Biochemist: The target is a DUF2835 family protein from Gammaproteobacteria, possibly a single domain of it. Its sequence is: MPSIDVIIELSAAQCRAHYAGSVDHVYARSVDGRRVLLPAQALRRVVTRDGVHGVYRLSYDATGRFESLQRLSDSVR

The starting design is a 90-residue minibinder: SNYFNYVYVEPPPGSQPPEVEKTMEEAFDLMEKLQERLIKVKGIDYYLKYEKPKKGVAYLKRKKRKLKKEIKKLKKKIKKAFKKLAKLLQ

Here is the predicted structure of the unmutated complex.
């Protein structure tokens, strides 16, 4: 199953704006520097009161459909 | 069909048809610009709410209005780019 590890740094307010359908996707960078667009609804899987901060494993099927988002660690410097 | 459920990863150079690569590049650039502007608007809102400055409020409100206009334009371009990308990937 394809996966990619991405760095996400969004405040709680930014996450809520994405949930509200303002923008359908979230822009992030993978740990190896590739640009990634993931569904904004995926943030619901990982959001806390402090927002979404850290490294996350993004999994998707062979056609590119979102499957899961899982927190791996705190943000990378 | 439902592009909002899809993950898009920047492909290796030369790995996609030229029109697909061009459209993906445009989508990535527009999304990056949008996210930068959303962060700036939030920064202005936070500063005005918590620092309660006596000077520069009118300037910051004008800057926020300009950013919001840019955000609206970017959202339109992003919608068009994703629609084009969806057609190319059919």
């Amino acid at each position: 199953m394809p996966s990619i590890d991405v760095i996400i740094e969004l405040s709680a307010a930014q996450c809520r704006a994405h949930y509200a359908g303002s923008v359908d996707h979230v822009y992030a960078r993978s740990v190896d520097g590739r640009r990634v667009l993931l569904p904004a609804q995926a943030l619901r899987r990982v959001v806390t009161r402090d927002g979404v901060h850290g490294v996350y494993r993004l999994s998707y099927d062979a056609t590119g459909r979102f499957e899961s988002l899982q927190r791996l660690s705190d943000s990378v410097r | 069909s439902n592009y909002f459920n899809y993950v898009y990863v920047e492909p290796p150079p030369g790995s996609q048809p030229p029109e697909v690569e061009k459209t993906m590049e445009e989508a990535f650039d527009l999304m990056e610009k949008l996210q930068e502007r959303l962060i700036k608007v939030k920064g202005i809102d936070y500063y005005l709410k918590y620092e309660k400055p006596k000077k520069g409020v009118a300037y910051l409100k004008r800057k926020k209005r300009k950013l919001k206009k840019e955000i609206k334009k970017l959202k339109k371009k992003i919608k068009k780019a994703f629609k084009k990308l969806a057609k190319l990937l059919q």

What site does it occupy?

Structural biologist: The structures and binding outcomes here are all computed, with nothing measured. The site spans target strands bearing His25, Tyr27, Arg35 and Leu37, along with neighbouring loops and a helix. The binder's N-terminal loop makes backbone hydrogen bonds with the target, while its first helix lies across the strands, with some support from its second.

Biochemist: Is binding gained or reduced by mutating the binder's Glu25 to Asn?

Structural biologist: Neither; it's predicted to be unchanged. Glu25, in the first helix, forms a salt bridge with target Arg35, and Asn makes a hydrogen bond instead. A neutral partner seems sufficient there. The start remains the working design.

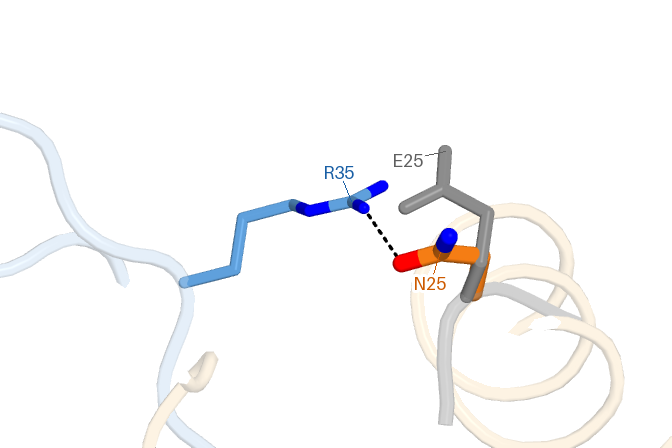
Glu25 to Asn beside target Arg35, with the old side chain gray, the new one orange and target residues blue. These views use one predicted model apiece and draw its polar contacts as dashes; the text goes by what most predictions agree on, which may be fewer bonds.

Biochemist: Would Gln35 to Glu make the binder better?

Structural biologist: Probably not; it looks unchanged. Gln35, also in the first helix, rests against target Tyr27 and hydrogen-bonds to its backbone. Glu only brushes that area, but binder Glu32 gains a hydrogen bond to Tyr27, which may compensate. Gln35 stays.

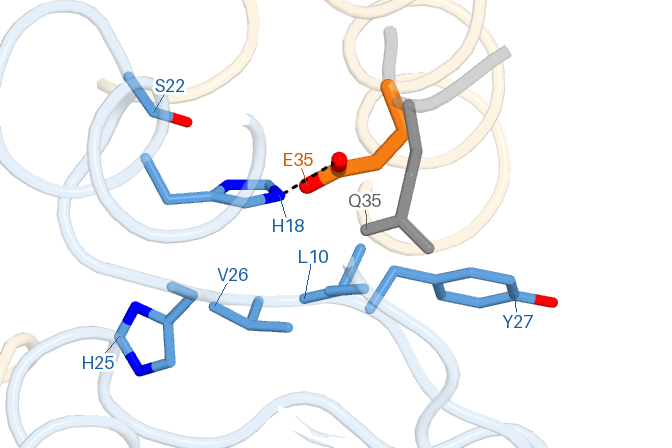
Gln35 to Glu, with target residues including His18, Val26 and Tyr27.

Biochemist: After Lys75 to Glu, how well does this binder bind?

Structural biologist: Probably about as well as before. Lys75, in the second helix, grazes target Ser22 and Val23. Glu hydrogen-bonds to the serine and leans on the valine, yet these contacts bring no predicted advantage, and the mutation is left out.

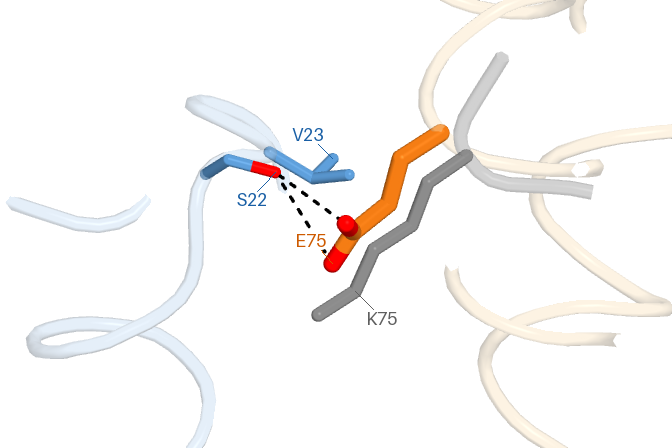
Lys75 to Glu beside target Ser22 and Val23.

Biochemist: What is the expected affinity change for the Phe82 to Ser variant?

Structural biologist: A decrease. Phe82 reaches from the second helix to target His25 and Leu37, whereas Ser makes no lasting contact. Other packing shifts nearby, but apparently cannot replace the ring's nonpolar surface, so Phe82 is retained.

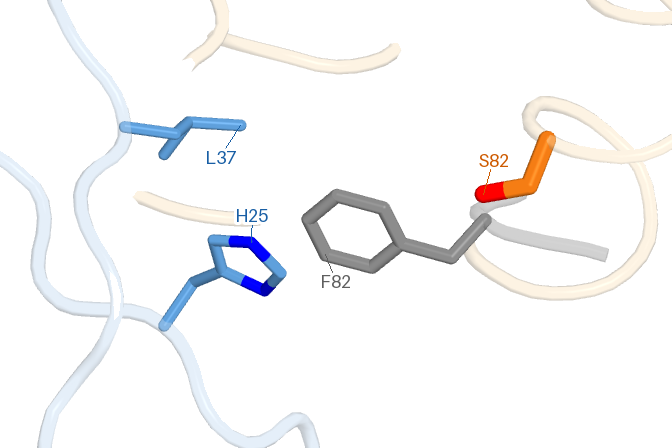
Phe82 to Ser beside target His25 and Leu37.

Biochemist: Would the Phe4 to Ala variant be a stronger or a weaker candidate for binding?

Structural biologist: Stronger, the prediction suggests, and Ala4 enters the working design. Both versions of this loop residue sit against target Asp24, so the contacts don't explain the gain. Possibly a bulky hydrophobic ring is a poor neighbour for that acidic group.

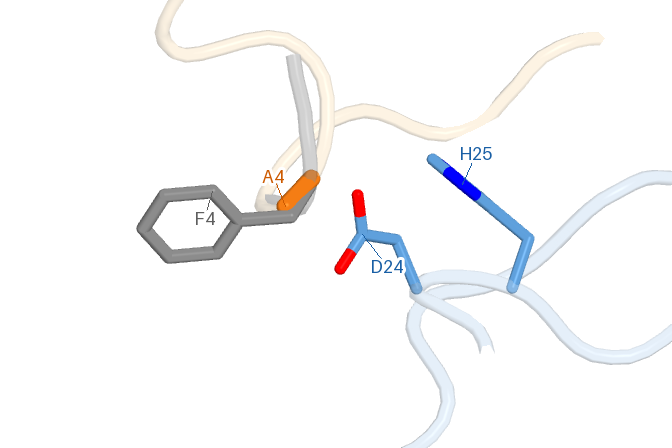
Phe4 to Ala beside target Asp24 and His25.

Biochemist: Is binding gained or reduced with Val9 to Ser?

Structural biologist: Reduced, by prediction. Val9, in the binder's loop, nestles among target Ile4, Arg34 and Val36. Ser hardly reaches them, and is probably too small and polar for this largely nonpolar patch. Binder Gln35 also loses its hydrogen bond to the target backbone. Val9 stays.

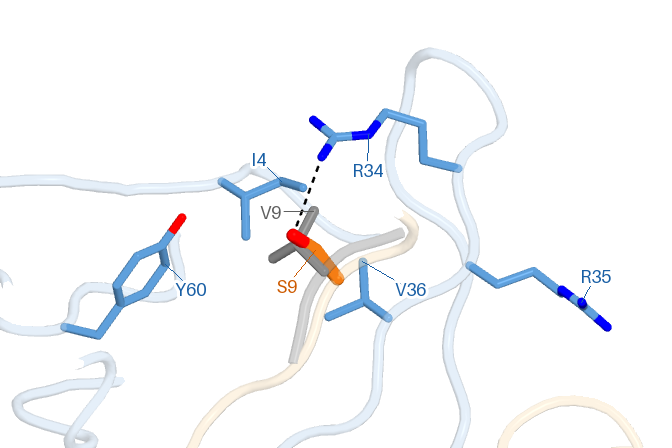
Val9 to Ser among target Ile4, Arg34, Arg35, Val36 and Tyr60.

Biochemist: Would Val9 to Leu make the binder better?

Structural biologist: Probably not; it looks worse. Leu still meets target Ile4 and Arg34, but trades Val36 for Tyr60. Since Ser and Leu both fall short, the patch seems to select for valine's compact shape as well as its hydrophobicity, and the working design keeps it.

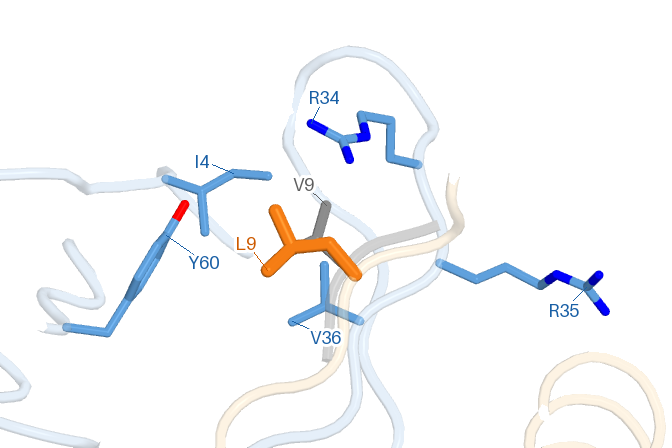
Val9 to Leu among target Ile4, Arg34, Arg35, Val36 and Tyr60.

Biochemist: After Lys42 to Ala, how well does this binder bind?

Structural biologist: Probably better than before, so Ala42 is carried forward. This first-helix position touches target Gln14 either way, while binder Gln35 gains a hydrogen bond to target His18. Removing the long, charged side chain may let the helix settle more comfortably.

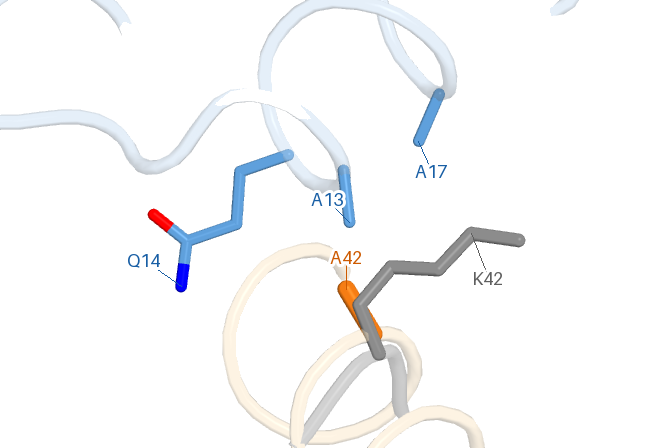
Lys42 to Ala beside target Ala13, Gln14 and Ala17.

Biochemist: What affinity change is expected for Leu38 to Ala?

Structural biologist: A decrease. Leu38, in the first helix, fits against target His18 and Val23. Ala holds neither, and the hydrogen bond from binder Gln35 to target His18 disappears. Leucine's bulk seems needed to fill this space, so it stays.

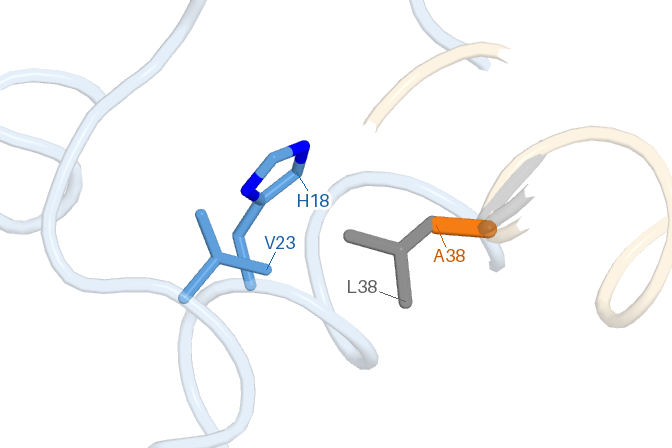
Leu38 to Ala beside target His18 and Val23.

Biochemist: Would the Ala42 to Leu variant be a stronger or a weaker candidate?

Structural biologist: Weaker, as modelled. Leu still touches target Gln14, but binder Leu38 loses contact with target His18, and binder Ile39 with target Leu10. As with Lys, a larger residue here may hinder its neighbours' fit. Ala42 remains.

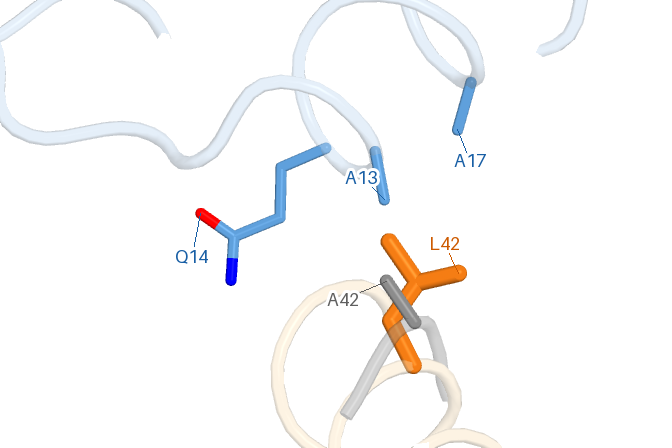
Ala42 to Leu beside target Ala13, Gln14 and Ala17.

Biochemist: Is binding gained or reduced with Val7 to Ser?

Structural biologist: Neither; computed binding is about the same. In the binder's loop, Val7 contacts target Leu58, Tyr60 and Phe66, of which Ser keeps only Tyr60. The backbone hydrogen bond to target Gly64 survives and may matter more than the side chain. The working design keeps Val7.

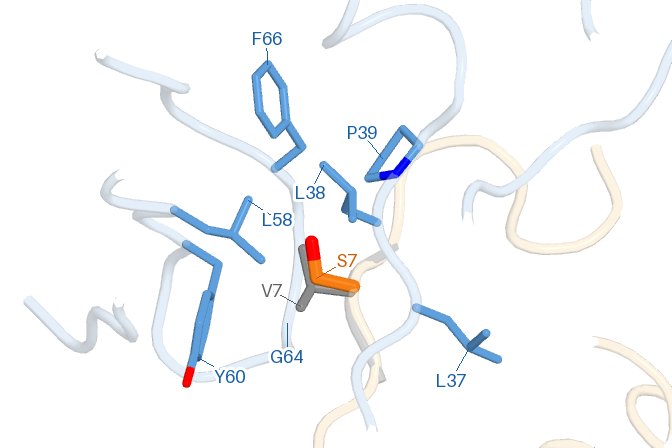
Val7 to Ser, with target residues including Leu58, Tyr60, Gly64 and Phe66.

Biochemist: Would Phe28 to Tyr make the binder better?

Structural biologist: Probably not; it looks worse. Phe28, in the first helix, lies over target Arg35, Val36 and Leu37, and Tyr loses the Val36 contact. The added hydroxyl may displace the ring or be costly to bury, so Phe28 stays.

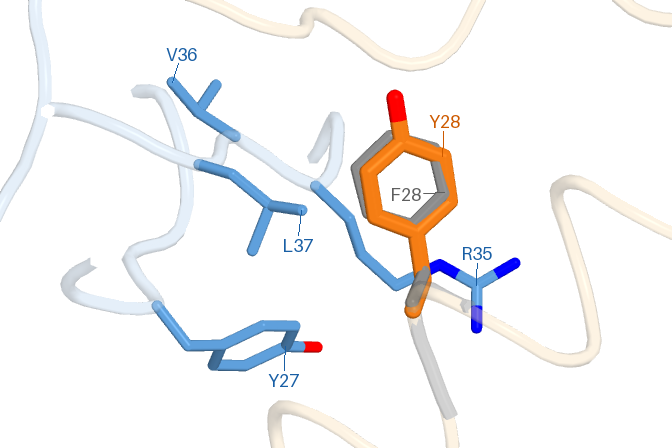
Phe28 to Tyr beside target Tyr27, Arg35, Val36 and Leu37.

Biochemist: After Gln35 to Asn, how well does this binder bind?

Structural biologist: Probably far less well than before. Gln35 now lies against target His18 and Tyr27, hydrogen-bonding to the histidine and to the tyrosine's backbone. Asn has the same amide on a shorter chain and scarcely meets either, suggesting that reach is important. The mutation is dropped.

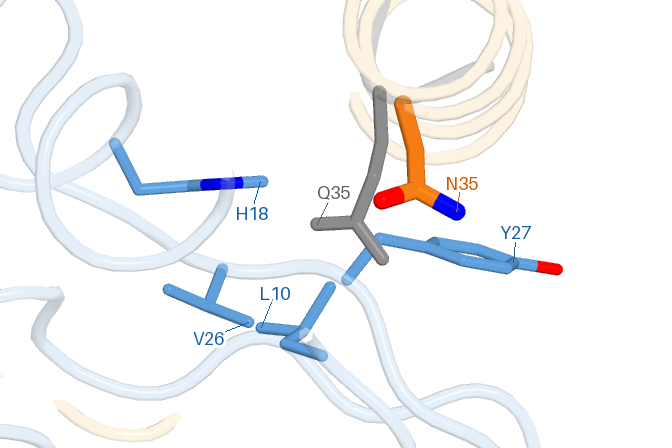
Gln35 to Asn among target Leu10, His18, Val26 and Tyr27.

Biochemist: What is the expected affinity change for Lys75 to Glu in the current working design?

Structural biologist: None to speak of. Glu again turns glancing contacts into a hydrogen bond with target Ser22 and packing against target Val23. That valine gains contact with binder Met31 and Ile78 but loses binder Leu38, so the shifts may cancel. Lys75 stays.

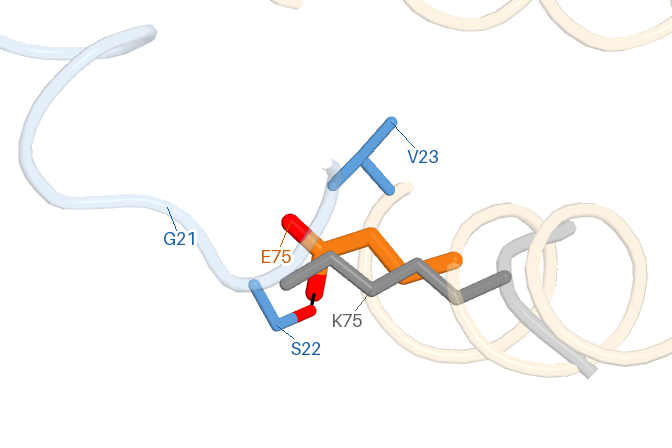
Lys75 to Glu beside target Gly21, Ser22 and Val23.

Biochemist: Would the Met31 to Ser variant be a stronger or a weaker candidate?

Structural biologist: Stronger, it seems from the prediction, and Ser31 joins the working design. Met31, in the first helix, touches target His25 and Leu37, while Ser keeps only Leu37. His25 meanwhile gains contact with binder Phe82 and loses it with binder Tyr8. Crowding may be eased, though the contacts give no clear explanation.

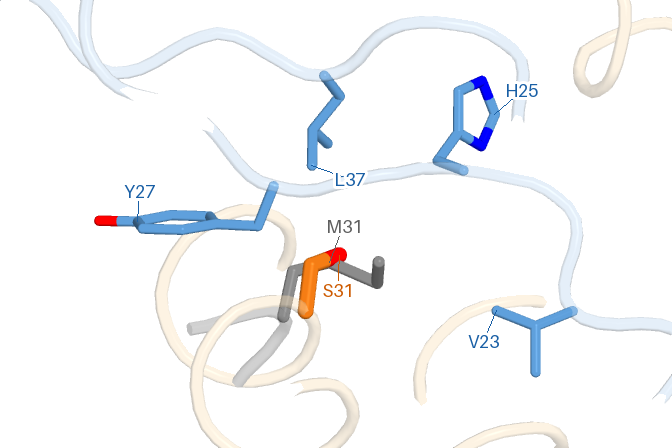
Met31 to Ser among target Val23, His25, Tyr27 and Leu37.

Biochemist: With Ser31 in place, is binding gained or reduced by Glu25 to Asn?

Structural biologist: Neither; the prediction is again unchanged. The salt bridge to target Arg35 becomes a hydrogen bond, perhaps tolerated because binder Glu10 and Asp29 offer that arginine other acidic partners. Glu25 is retained.

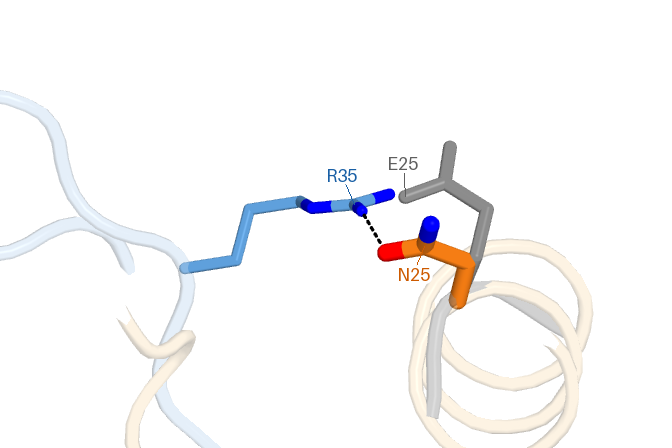
Glu25 to Asn beside target Arg35.

Biochemist: Would Ser31 to Ala together with Gln35 to Asp make the binder better?

Structural biologist: Probably not; it looks far worse, and neither is kept. Ala31 preserves the contact with target Leu37. Asp35 still touches target Tyr27, but loses the hydrogen bond to its backbone and the hold on target His18. The resemblance to Asn suggests that shortening position 35 is costly, although this variant cannot separate the two mutations.

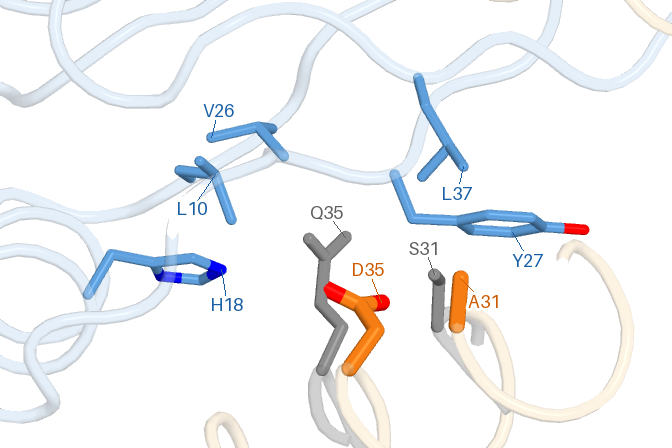
Ser31 to Ala and Gln35 to Asp, with target Leu10, His18, Val26, Tyr27 and Leu37.

Biochemist: After Ala27 to Ile and Gln35 to Phe, how well does this binder bind?

Structural biologist: Probably better than before, and both enter the working design. Binder position 27, in the first helix, only skims target Leu37 as either residue. Phe35 gives up glutamine's hydrogen bonds but lies against target Leu10 as well as His18 and Tyr27. Elsewhere, binder Tyr8 regains target His25, binder Phe82 loses target Leu37, and binder Lys49 comes near the similarly charged target Arg16. Broad aromatic packing could explain the gain, but neither mutation can be credited alone.

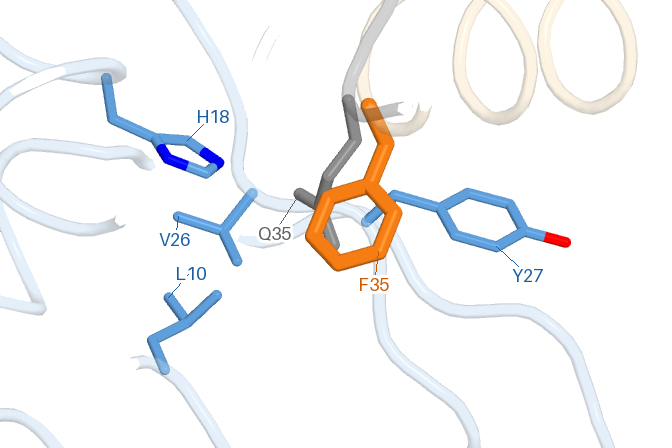
Gln35 to Phe among target Leu10, His18, Val26 and Tyr27.

Biochemist: What is the expected affinity change for the Asn5 to Ile variant?

Structural biologist: None to speak of. Both loop residues make a backbone hydrogen bond with target Phe66. Ile adds contact with target Arg65 to no evident benefit, which suggests the backbone does the work here. Asn5 stays.

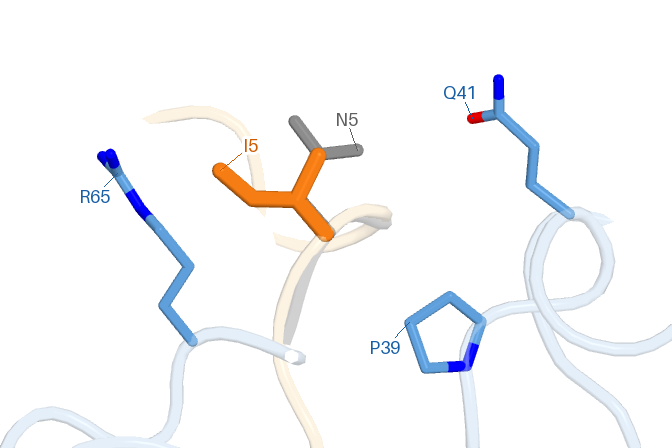
Asn5 to Ile beside target Pro39, Gln41 and Arg65.

Biochemist: Which design is best overall?

Structural biologist: The one combining Phe4 to Ala, Ala27 to Ile, Met31 to Ser, Gln35 to Phe and Lys42 to Ala. It is predicted to bind far better than the start, with a confidently modelled interface. Its sequence is: SNYANYVYVEPPPGSQPPEVEKTMEEIFDLSEKLFERLIKVAGIDYYLKYEKPKKGVAYLKRKKRKLKKEIKKLKKKIKKAFKKLAKLLQ

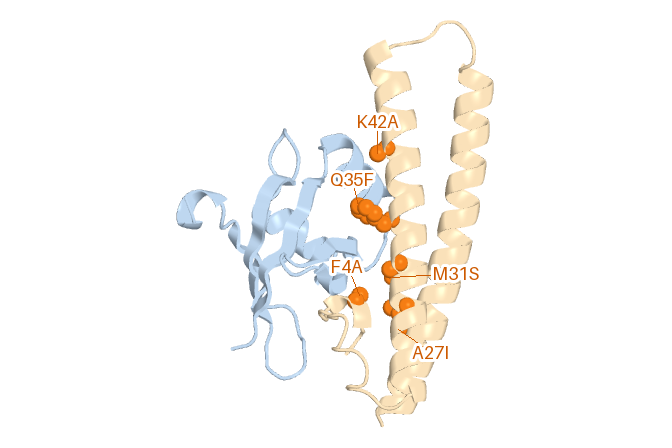
The whole final complex, with the target pale blue, the binder pale orange and side chains that differ from the start as orange spheres.

Biochemist: So what does this target want from a binder?

Structural biologist: The predictions favor a loop whose backbone, at binder positions 5, 7, 8 and 10, pairs with target Phe66, Gly64, Leu37 and Arg35. They also favor well-fitted hydrophobic side chains at binder Val9, Phe28, Leu38 and Phe82. Binder position 35 seems to need length near target His18 and Tyr27: Gln serves, Glu is comparable in the starting design, and Phe, paired with binder Ile27, does best. Small residues are preferred at binder positions 4, 31 and 42. Acidic groups surround target Arg35, though the charge on binder Glu25 appears dispensable.

The predictions argue against shortening binder position 35 to Asn, or probably Asp, and against shrinking Leu38 or Phe82, replacing Val9 with Ser or Leu, adding a hydroxyl to Phe28, or putting bulk at position 42.